User: How does this starting nanobody sit on its target, a DUF3888 domain-containing protein from Thermoactinomycetaceae?

Target: MKHKFILYILCCLMLFTTTGFSHPSQIPNQEYLHERALIGTLSPSIYNAIAGYYGSTKLFDSEKMISVEQSPAGSNIYIVKVQVTTFEGPQNPPYGIETVTLRVGFQGITVINFQHRDKA

Starting design: EVQLVESGGGLVQPGRSLTLSCAASGSIFGLNIMGWYRQAPGKQRELVAAISYAGAVYADSVKGRFTISRDNAKNSIYLQMNSLRPEDTALYYCARVRASPEKSDYWGQGTQVTVSS

In silico complex, binder last:
Amino acid sequence: MKHKFILYILCCLMLFTTTGFSHPSQIPNQEYLHERALIGTLSPSIYNAIAGYYGSTKLFDSEKMISVEQSPAGSNIYIVKVQVTTFEGPQNPPYGIETVTLRVGFQGITVINFQHRDKA
Amino acid sequence: EVQLVESGGGLVQPGRSLTLSCAASGSIFGLNIMGWYRQAPGKQRELVAAISYAGAVYADSVKGRFTISRDNAKNSIYLQMNSLRPEDTALYYCARVRASPEKSDYWGQGTQVTVSS
Repeated sequence: MKHKFILYILCCLMLFTTTGFSHPSQIPNQEYLHERALIGTLSPSIYNAIAGYYGSTKLFDSEKMISVEQSPAGSNIYIVKVQVTTFEGPQNPPYGIETVTLRVGFQGITVINFQHRDKA
Repeated sequence: EVQLVESGGGLVQPGRSLTLSCAASGSIFGLNIMGWYRQAPGKQRELVAAISYAGAVYADSVKGRFTISRDNAKNSIYLQMNSLRPEDTALYYCARVRASPEKSDYWGQGTQVTVSS
């Protein structure tokens, strides 16, 4: 009687843990959502920097947060680097890799550096 | 589960105008680049116009004649096509615009535009 009851508890725990842990990939990660929201707020500045470099509006995707750092340390001023892939049209080279460095703080958002490289 | 539905195509004479509409059944806008493609029989699908947060881009063949716009409240984009030419005859699709074709994953069924006298 007690041995069967312990076995049922262990089986329920095994089933509960396997079913409970087998679905985490379908729930969006909060860090990912925060990153996407931050990129969203930076997008006007990113578009303007790219347009300034190319002399016209460019299409881009594959936005990637490269880094976020305080500067100075312990301040409410953040240096953010975002990398994107620019393209001439969908499915067509040439591709560009653009790294945009932004200062984010109480003064607003300012682009402070822009680096371009061709995608190999 | 996002679906895009194009409308507004038809048969028109050269020099006339049409407005295409694309309605989304889900929340697709925001940061996405949305656009209009066209494909004539036996030809490759080509980008006609795209709209991002920063503005619009156009294929050289339609610049000055076509205008893309969006209405985020209606979850819709539009293509105003003026001064239509026979070479604009194609099946027009709205889609999410991506740098890589295999990443473009939101396509409508298309709306036919035929420009003929």

Reply: It has no reliably predicted position on the target. All structures and binding effects here are computed, not measured. Each trial edits the template, meaning the best design so far, and numbering is sequential along each chain rather than by an antibody scheme.

User: Is S52A/V97L an improvement or a regression?

Reply: A predicted regression, so the template stays. Binder Ser52 in CDR2 loses its hydroxyl and Val97 in CDR3 grows, but neither design is placed firmly enough for contacts to explain the result.

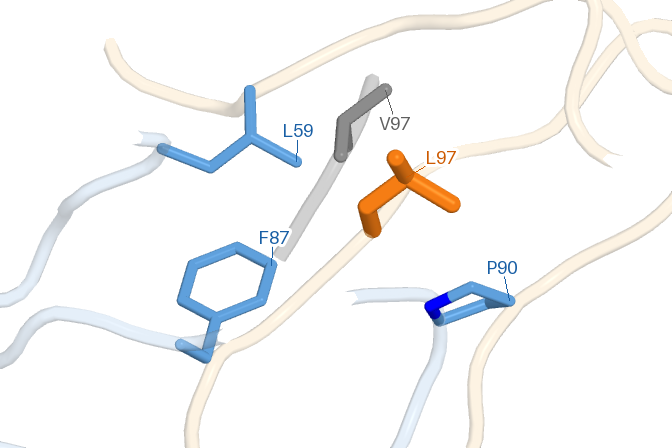
V97L is shown with target Leu59, Phe87 and Pro90, with the old side chain gray, the new one orange and target residues blue. In every panel, a dashed line is a polar contact in that particular model; only those that persist from model to model count as bonds in the text.

User: Give me a call on P101G: keep, cut, or indifferent?

Reply: Indifferent; predicted binding is flat, so the edit is left behind. Glycine should loosen CDR3, but the binder's position remains uncertain.

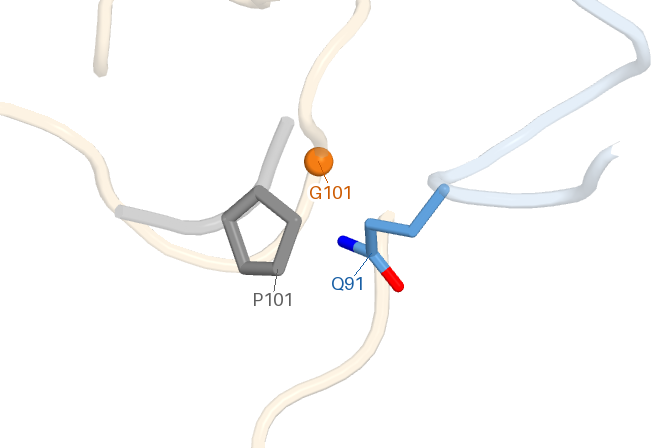
P101G is shown with target Gln91.

User: Does R98K/K103G hurt or help binding?

Reply: Neither, by prediction. Exchanging one positive CDR3 side chain and removing another still gives no dependable binding mode, and the template stands.

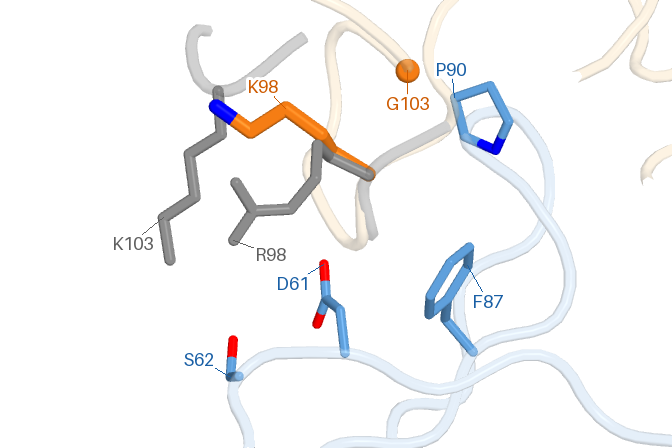
R98K/K103G is shown with target Asp61, Ser62, Phe87 and Pro90.

User: Would you expect I33Q to help the binder engage?

Reply: Yes, a large gain is predicted, and this becomes the template. The binder now takes a defined position. Its Gln33, in CDR1, rests against target Leu59 and hydrogen-bonds to target Tyr47 and the backbone of Phe60. Glutamine's amide probably satisfies polar groups that isoleucine cannot.

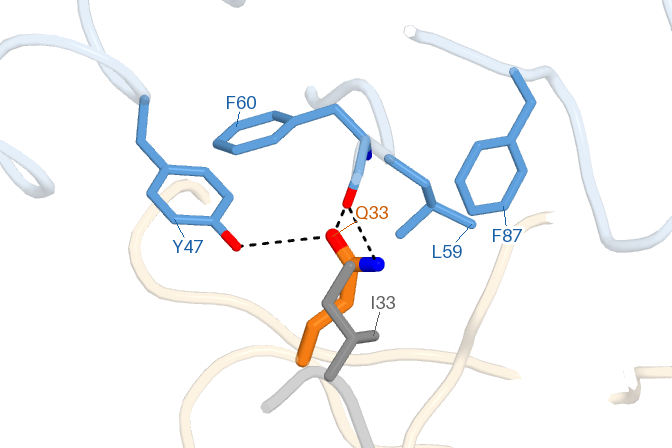
I33Q is shown with target Tyr47, Leu59, Phe60 and Phe87.

User: True or false: N32F/G55Y strengthens binding.

Reply: False; predicted binding is far weaker, and both edits are dropped. In the template, binder Asn32 in CDR1 lies against target Tyr47 and hydrogen-bonds to it, while Gly55 in CDR2 grazes target Thr57. The variant cannot be placed reliably. Either new ring might crowd the interface.

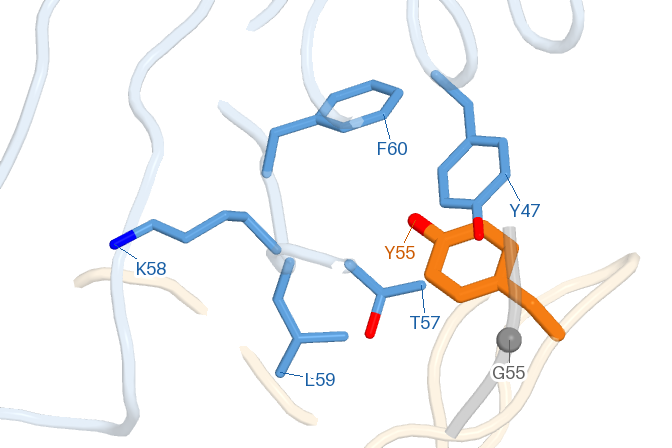
G55Y is shown with target Tyr47, Thr57, Lys58 and Leu59.

User: Does the Y53I variant bind more tightly or more loosely than the template?

Reply: Neither; it is predicted to bind about as well and is not adopted. Like tyrosine, isoleucine at this CDR2 position meets Pro44 and Tyr47 on the target's helix. Binder Leu31 gains contact with target Gly40, while binder Asn32 loses its hold on Tyr47.

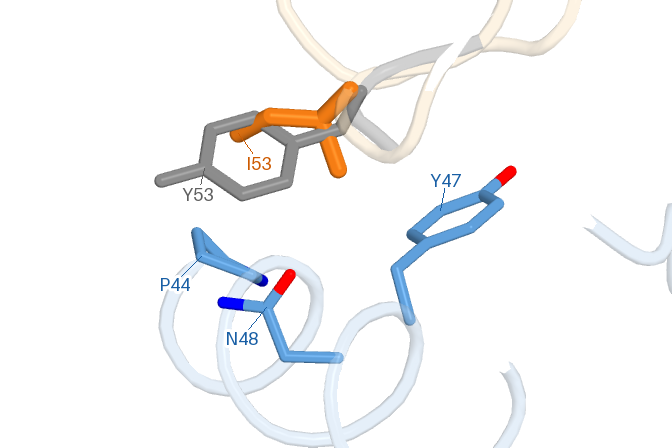
Y53I is shown with target Pro44, Tyr47 and Asn48.

User: Is Q33V/Y53V a step forward or back?

Reply: A large step back in predicted binding, so the template stays. The binder no longer has a clear placement. Valine cannot make the hydrogen bonds of binder Gln33 and offers the target's helix less surface than Tyr53, but this trial cannot separate those effects.

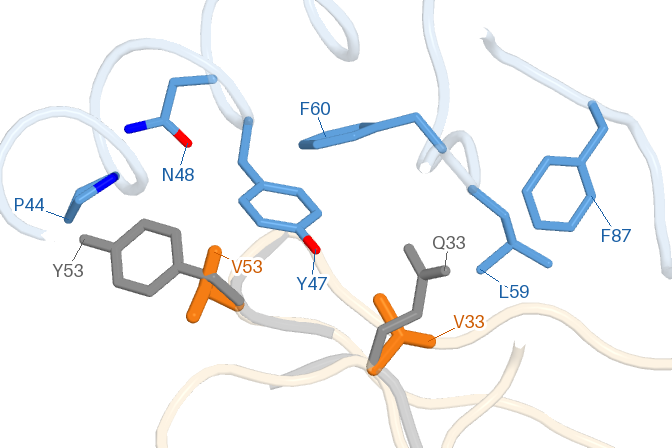
Q33V/Y53V is laid onto the earlier design's pose, with target Pro44, Tyr47, Leu59 and Phe60.

User: Keep, cut, or indifferent on Y53F?

Reply: Indifferent; computed binding is level, and tyrosine stays. The ring still leans on target Tyr47, with target Ser43 replacing Pro44 as its other neighbour. The binder's hydroxyl here seems dispensable.

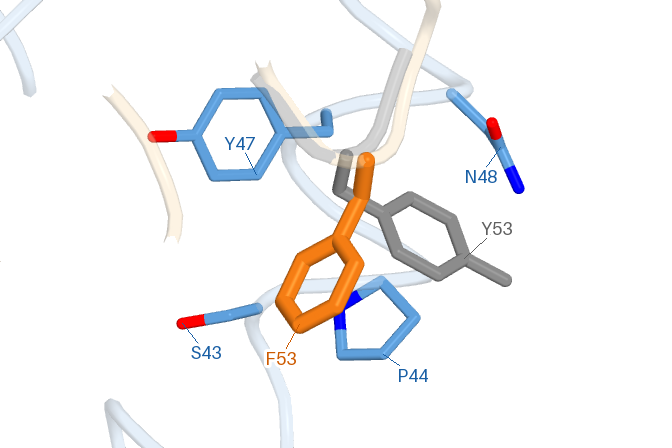
Y53F is shown with target Ser43, Pro44, Tyr47 and Asn48.

User: Say whether Q33W hurts or helps.

Reply: It hurts predicted binding, so glutamine stays. Tryptophan lies against target Thr57, Leu59 and Phe60 but gives up the hydrogen bonds to Tyr47 and the Phe60 backbone. Binder Asn32 also parts from target Tyr47, and binder Ala50 from target Leu59. Bulk appears a poor substitute for a well-placed amide.

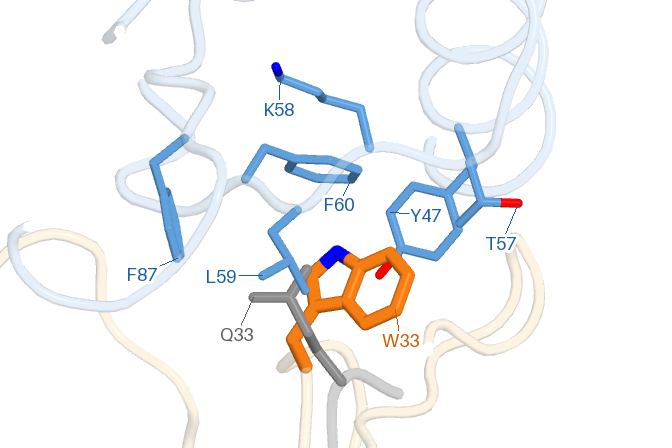
Q33W is shown with target Tyr47, Thr57, Leu59 and Phe60.

User: Should S52G help engagement?

Reply: No, it is expected to hinder engagement and is discarded. Binder Ser52 sits against target Tyr47, which glycine hardly reaches. Binder Asn32 and Gln33 lose their hydrogen bonds to that tyrosine, and binder Arg96 comes near the likewise positive target Arg36. A side chain here may help seat the loops.

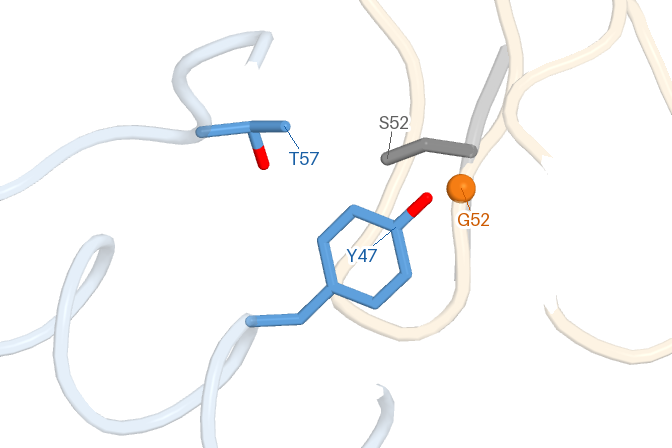
S52G is shown with target Tyr47 and Thr57.

User: True or false: G55Q strengthens binding.

Reply: False; modelled binding is much weaker, so glycine stays. Glutamine only brushes target Tyr47, where glycine brushed Thr57. Hydrogen bonds disappear between the binder's Ala54 backbone and target Thr57, and between binder Gln33 and target Tyr47. Glycine may permit a CDR2 turn that larger residues distort.

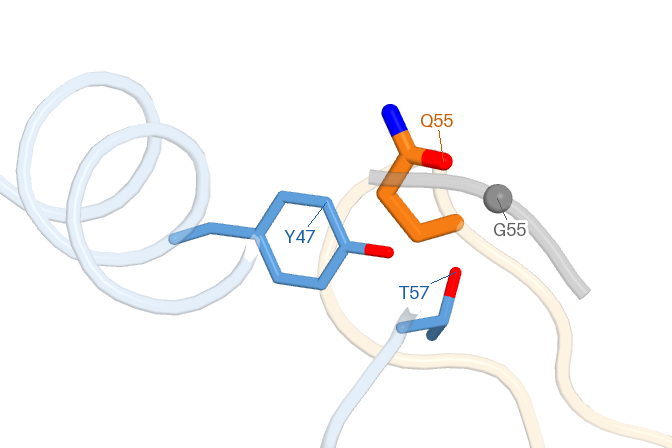
G55Q is shown with target Tyr47 and Thr57.

User: Does S52T/A56D make binding tighter or looser?

Reply: Far looser, by prediction, and neither edit is kept. In the template, binder Ser52 meets target Tyr47 and binder Ala56 skims target Thr57; the variant has no trustworthy placement. Either threonine's branching or aspartate's charge could disturb CDR2.

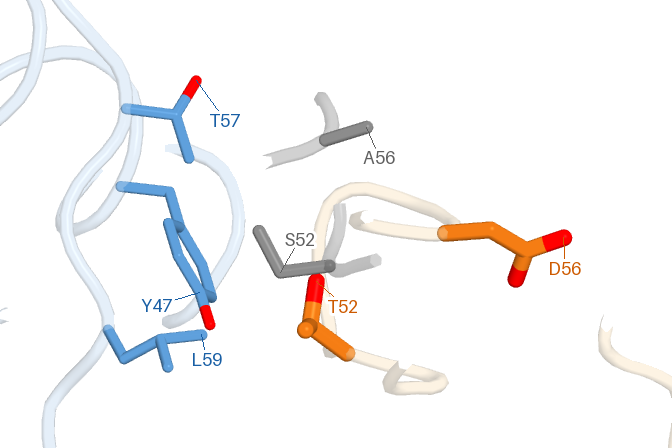
S52T/A56D is shown with target Tyr47, Thr57 and Leu59.

User: Is A50M an improvement or a regression?

Reply: A large predicted regression, so alanine stays. Both residues touch target Leu59 from CDR2. With methionine, however, binder Asn32 and Gln33 lose their hydrogen bonds to target Tyr47, and binder Ala54 trades its backbone hydrogen bond to target Thr57 for simple contact. The longer side chain probably pushes the loops out of position.

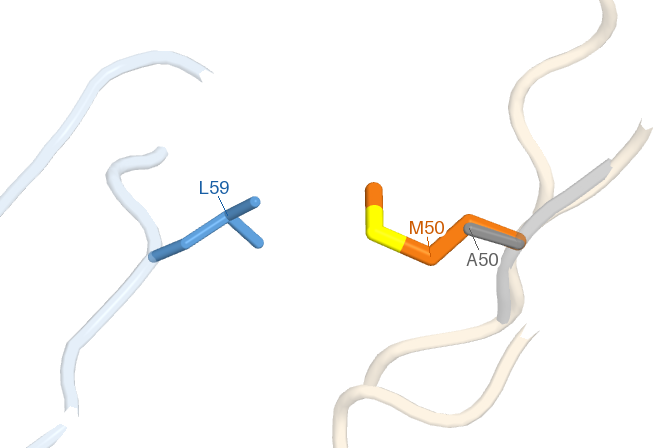
A50M is shown with target Leu59, with the old binder laid onto the new pose.

User: What is your call on Y53W: keep, cut, or indifferent?

Reply: Indifferent; predicted binding holds steady, and the template is unchanged. Tryptophan keeps the contacts with target Pro44 and Tyr47. Binder Gln33 loses its hydrogen bond to Tyr47, which suggests that bond is not essential.

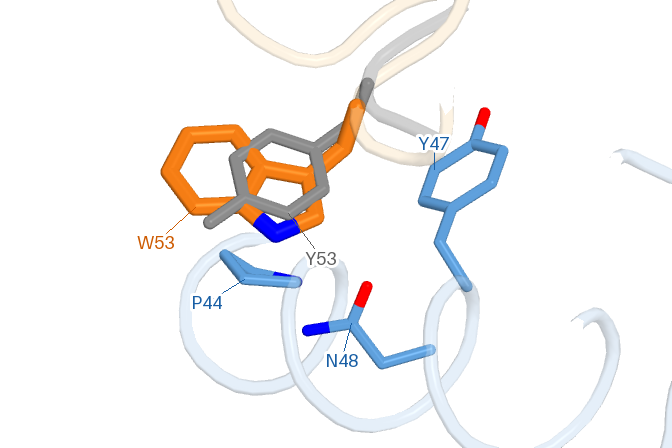
Y53W is shown with target Pro44, Tyr47 and Asn48.

User: Does A99I hurt or help?

Reply: It helps predicted binding and joins the template. Like alanine, this CDR3 isoleucine touches target Asp61 and Phe87, and its backbone hydrogen-bonds to Asp61 and the backbone of target Gln91. It also reaches target Thr85 and Tyr95, so the gain plausibly comes from filling spare room while preserving those bonds.

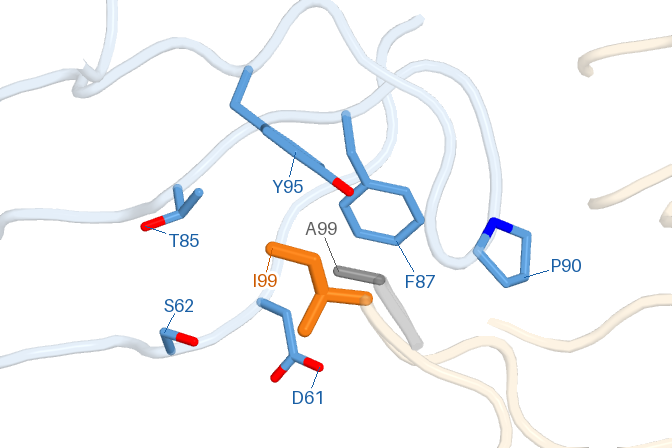
A99I is shown with target Asp61, Thr85, Phe87 and Tyr95.

User: Would you expect Y53V alone to help?

Reply: No, modelled engagement seems unaffected, and tyrosine stays. Valine retains contact with target Tyr47 but not Pro44. This points to Q33V as the likelier problem in the earlier pair, although the template has since changed.

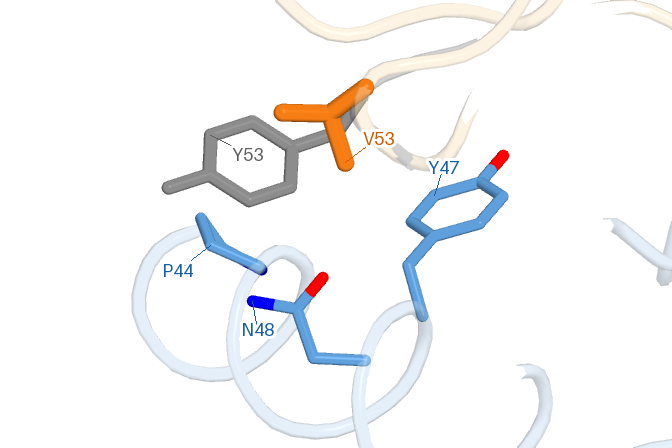
Y53V is shown with target Pro44, Tyr47 and Asn48.

User: True or false: S52N/P101I strengthens binding.

Reply: True, predicted binding improves, and both edits enter the template. Binder Asn52 stays against target Tyr47 and adds a hydrogen bond to the target's Lys58 backbone. Where proline touched target Pro90 and Gln91, binder Ile101 touches Pro90 and hydrogen-bonds to Gln91 through its backbone, which now has the NH that proline lacks.

Binder Tyr53 also gains contact with target Asn48, and binder Ser100 with target Gln91, while binder Gln33 loses its bond to target Tyr47. Neither edit can take the credit alone.

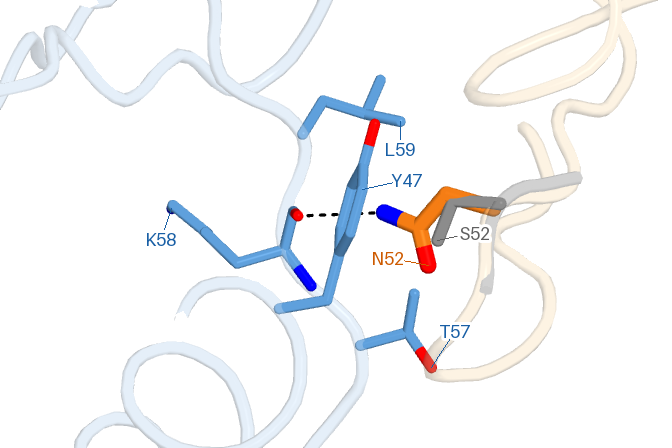
S52N is shown with target Tyr47, Thr57, Lys58 and Leu59.

User: Does the Q33I/Y53F variant bind more tightly or more loosely?

Reply: Far more loosely, by prediction, so the template stays. Binder Ile33 still touches target Leu59 but loses the hydrogen bond to the Phe60 backbone. Binder Phe53 keeps target Pro44 and Tyr47 but loses Asn48. Since Y53F was neutral on an earlier template, the missing amide is the likelier cause.

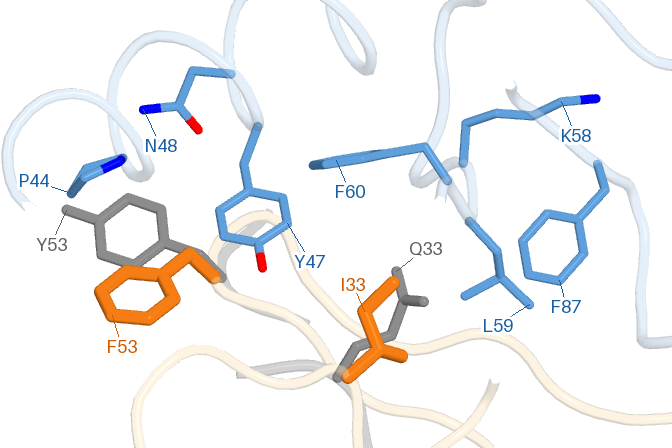
Q33I/Y53F is shown with target Pro44, Tyr47, Asn48, Leu59 and Phe60.

User: Which design is best overall?

Reply: The one carrying I33Q/S52N/A99I/P101I. It is predicted to bind far better than the start, with a confidently modelled interface.

Final design: EVQLVESGGGLVQPGRSLTLSCAASGSIFGLNQMGWYRQAPGKQRELVAAINYAGAVYADSVKGRFTISRDNAKNSIYLQMNSLRPEDTALYYCARVRISIEKSDYWGQGTQVTVSS

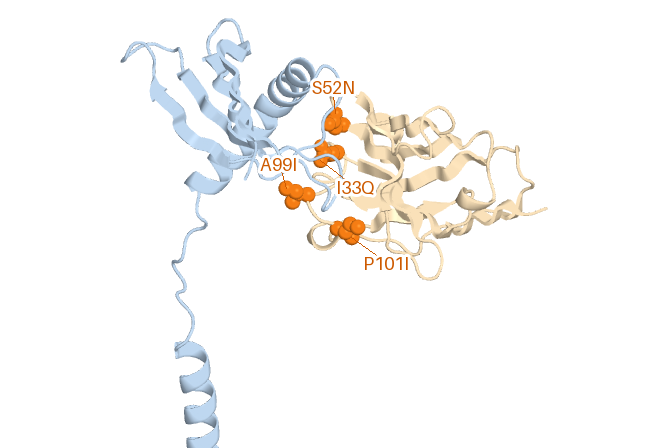
The whole final complex shows the target in pale blue and the binder in pale orange, with side chains that differ from the start as orange spheres.

User: What does this target want from a binder?

Reply: The predictions favor amides that reach the target's loop backbone: binder Gln33 to Phe60 above all, and possibly binder Asn52 to Lys58. Nearby they favor small residues, with binder Ala50 against target Leu59 and binder Gly55 between Ala54 and Ala56, whose backbones hydrogen-bond to target Thr57. Binder position 53 accepts aromatic or branched nonpolar side chains against target Tyr47.

In CDR3, they favor nonpolar Ile99 against target Thr85, Phe87 and Tyr95. Binder Ile101, tested only alongside Asn52, shares target Pro90 with the binder's framework Tyr37 and Leu47. Binder Arg98 forms a salt bridge with target Asp61, and binder Glu102 hydrogen-bonds to target Gln91, though no trial isolates their value.

The predictions argue against nonpolar replacements for binder Gln33, added bulk at positions 50 and 55, and removing the side chain at 52.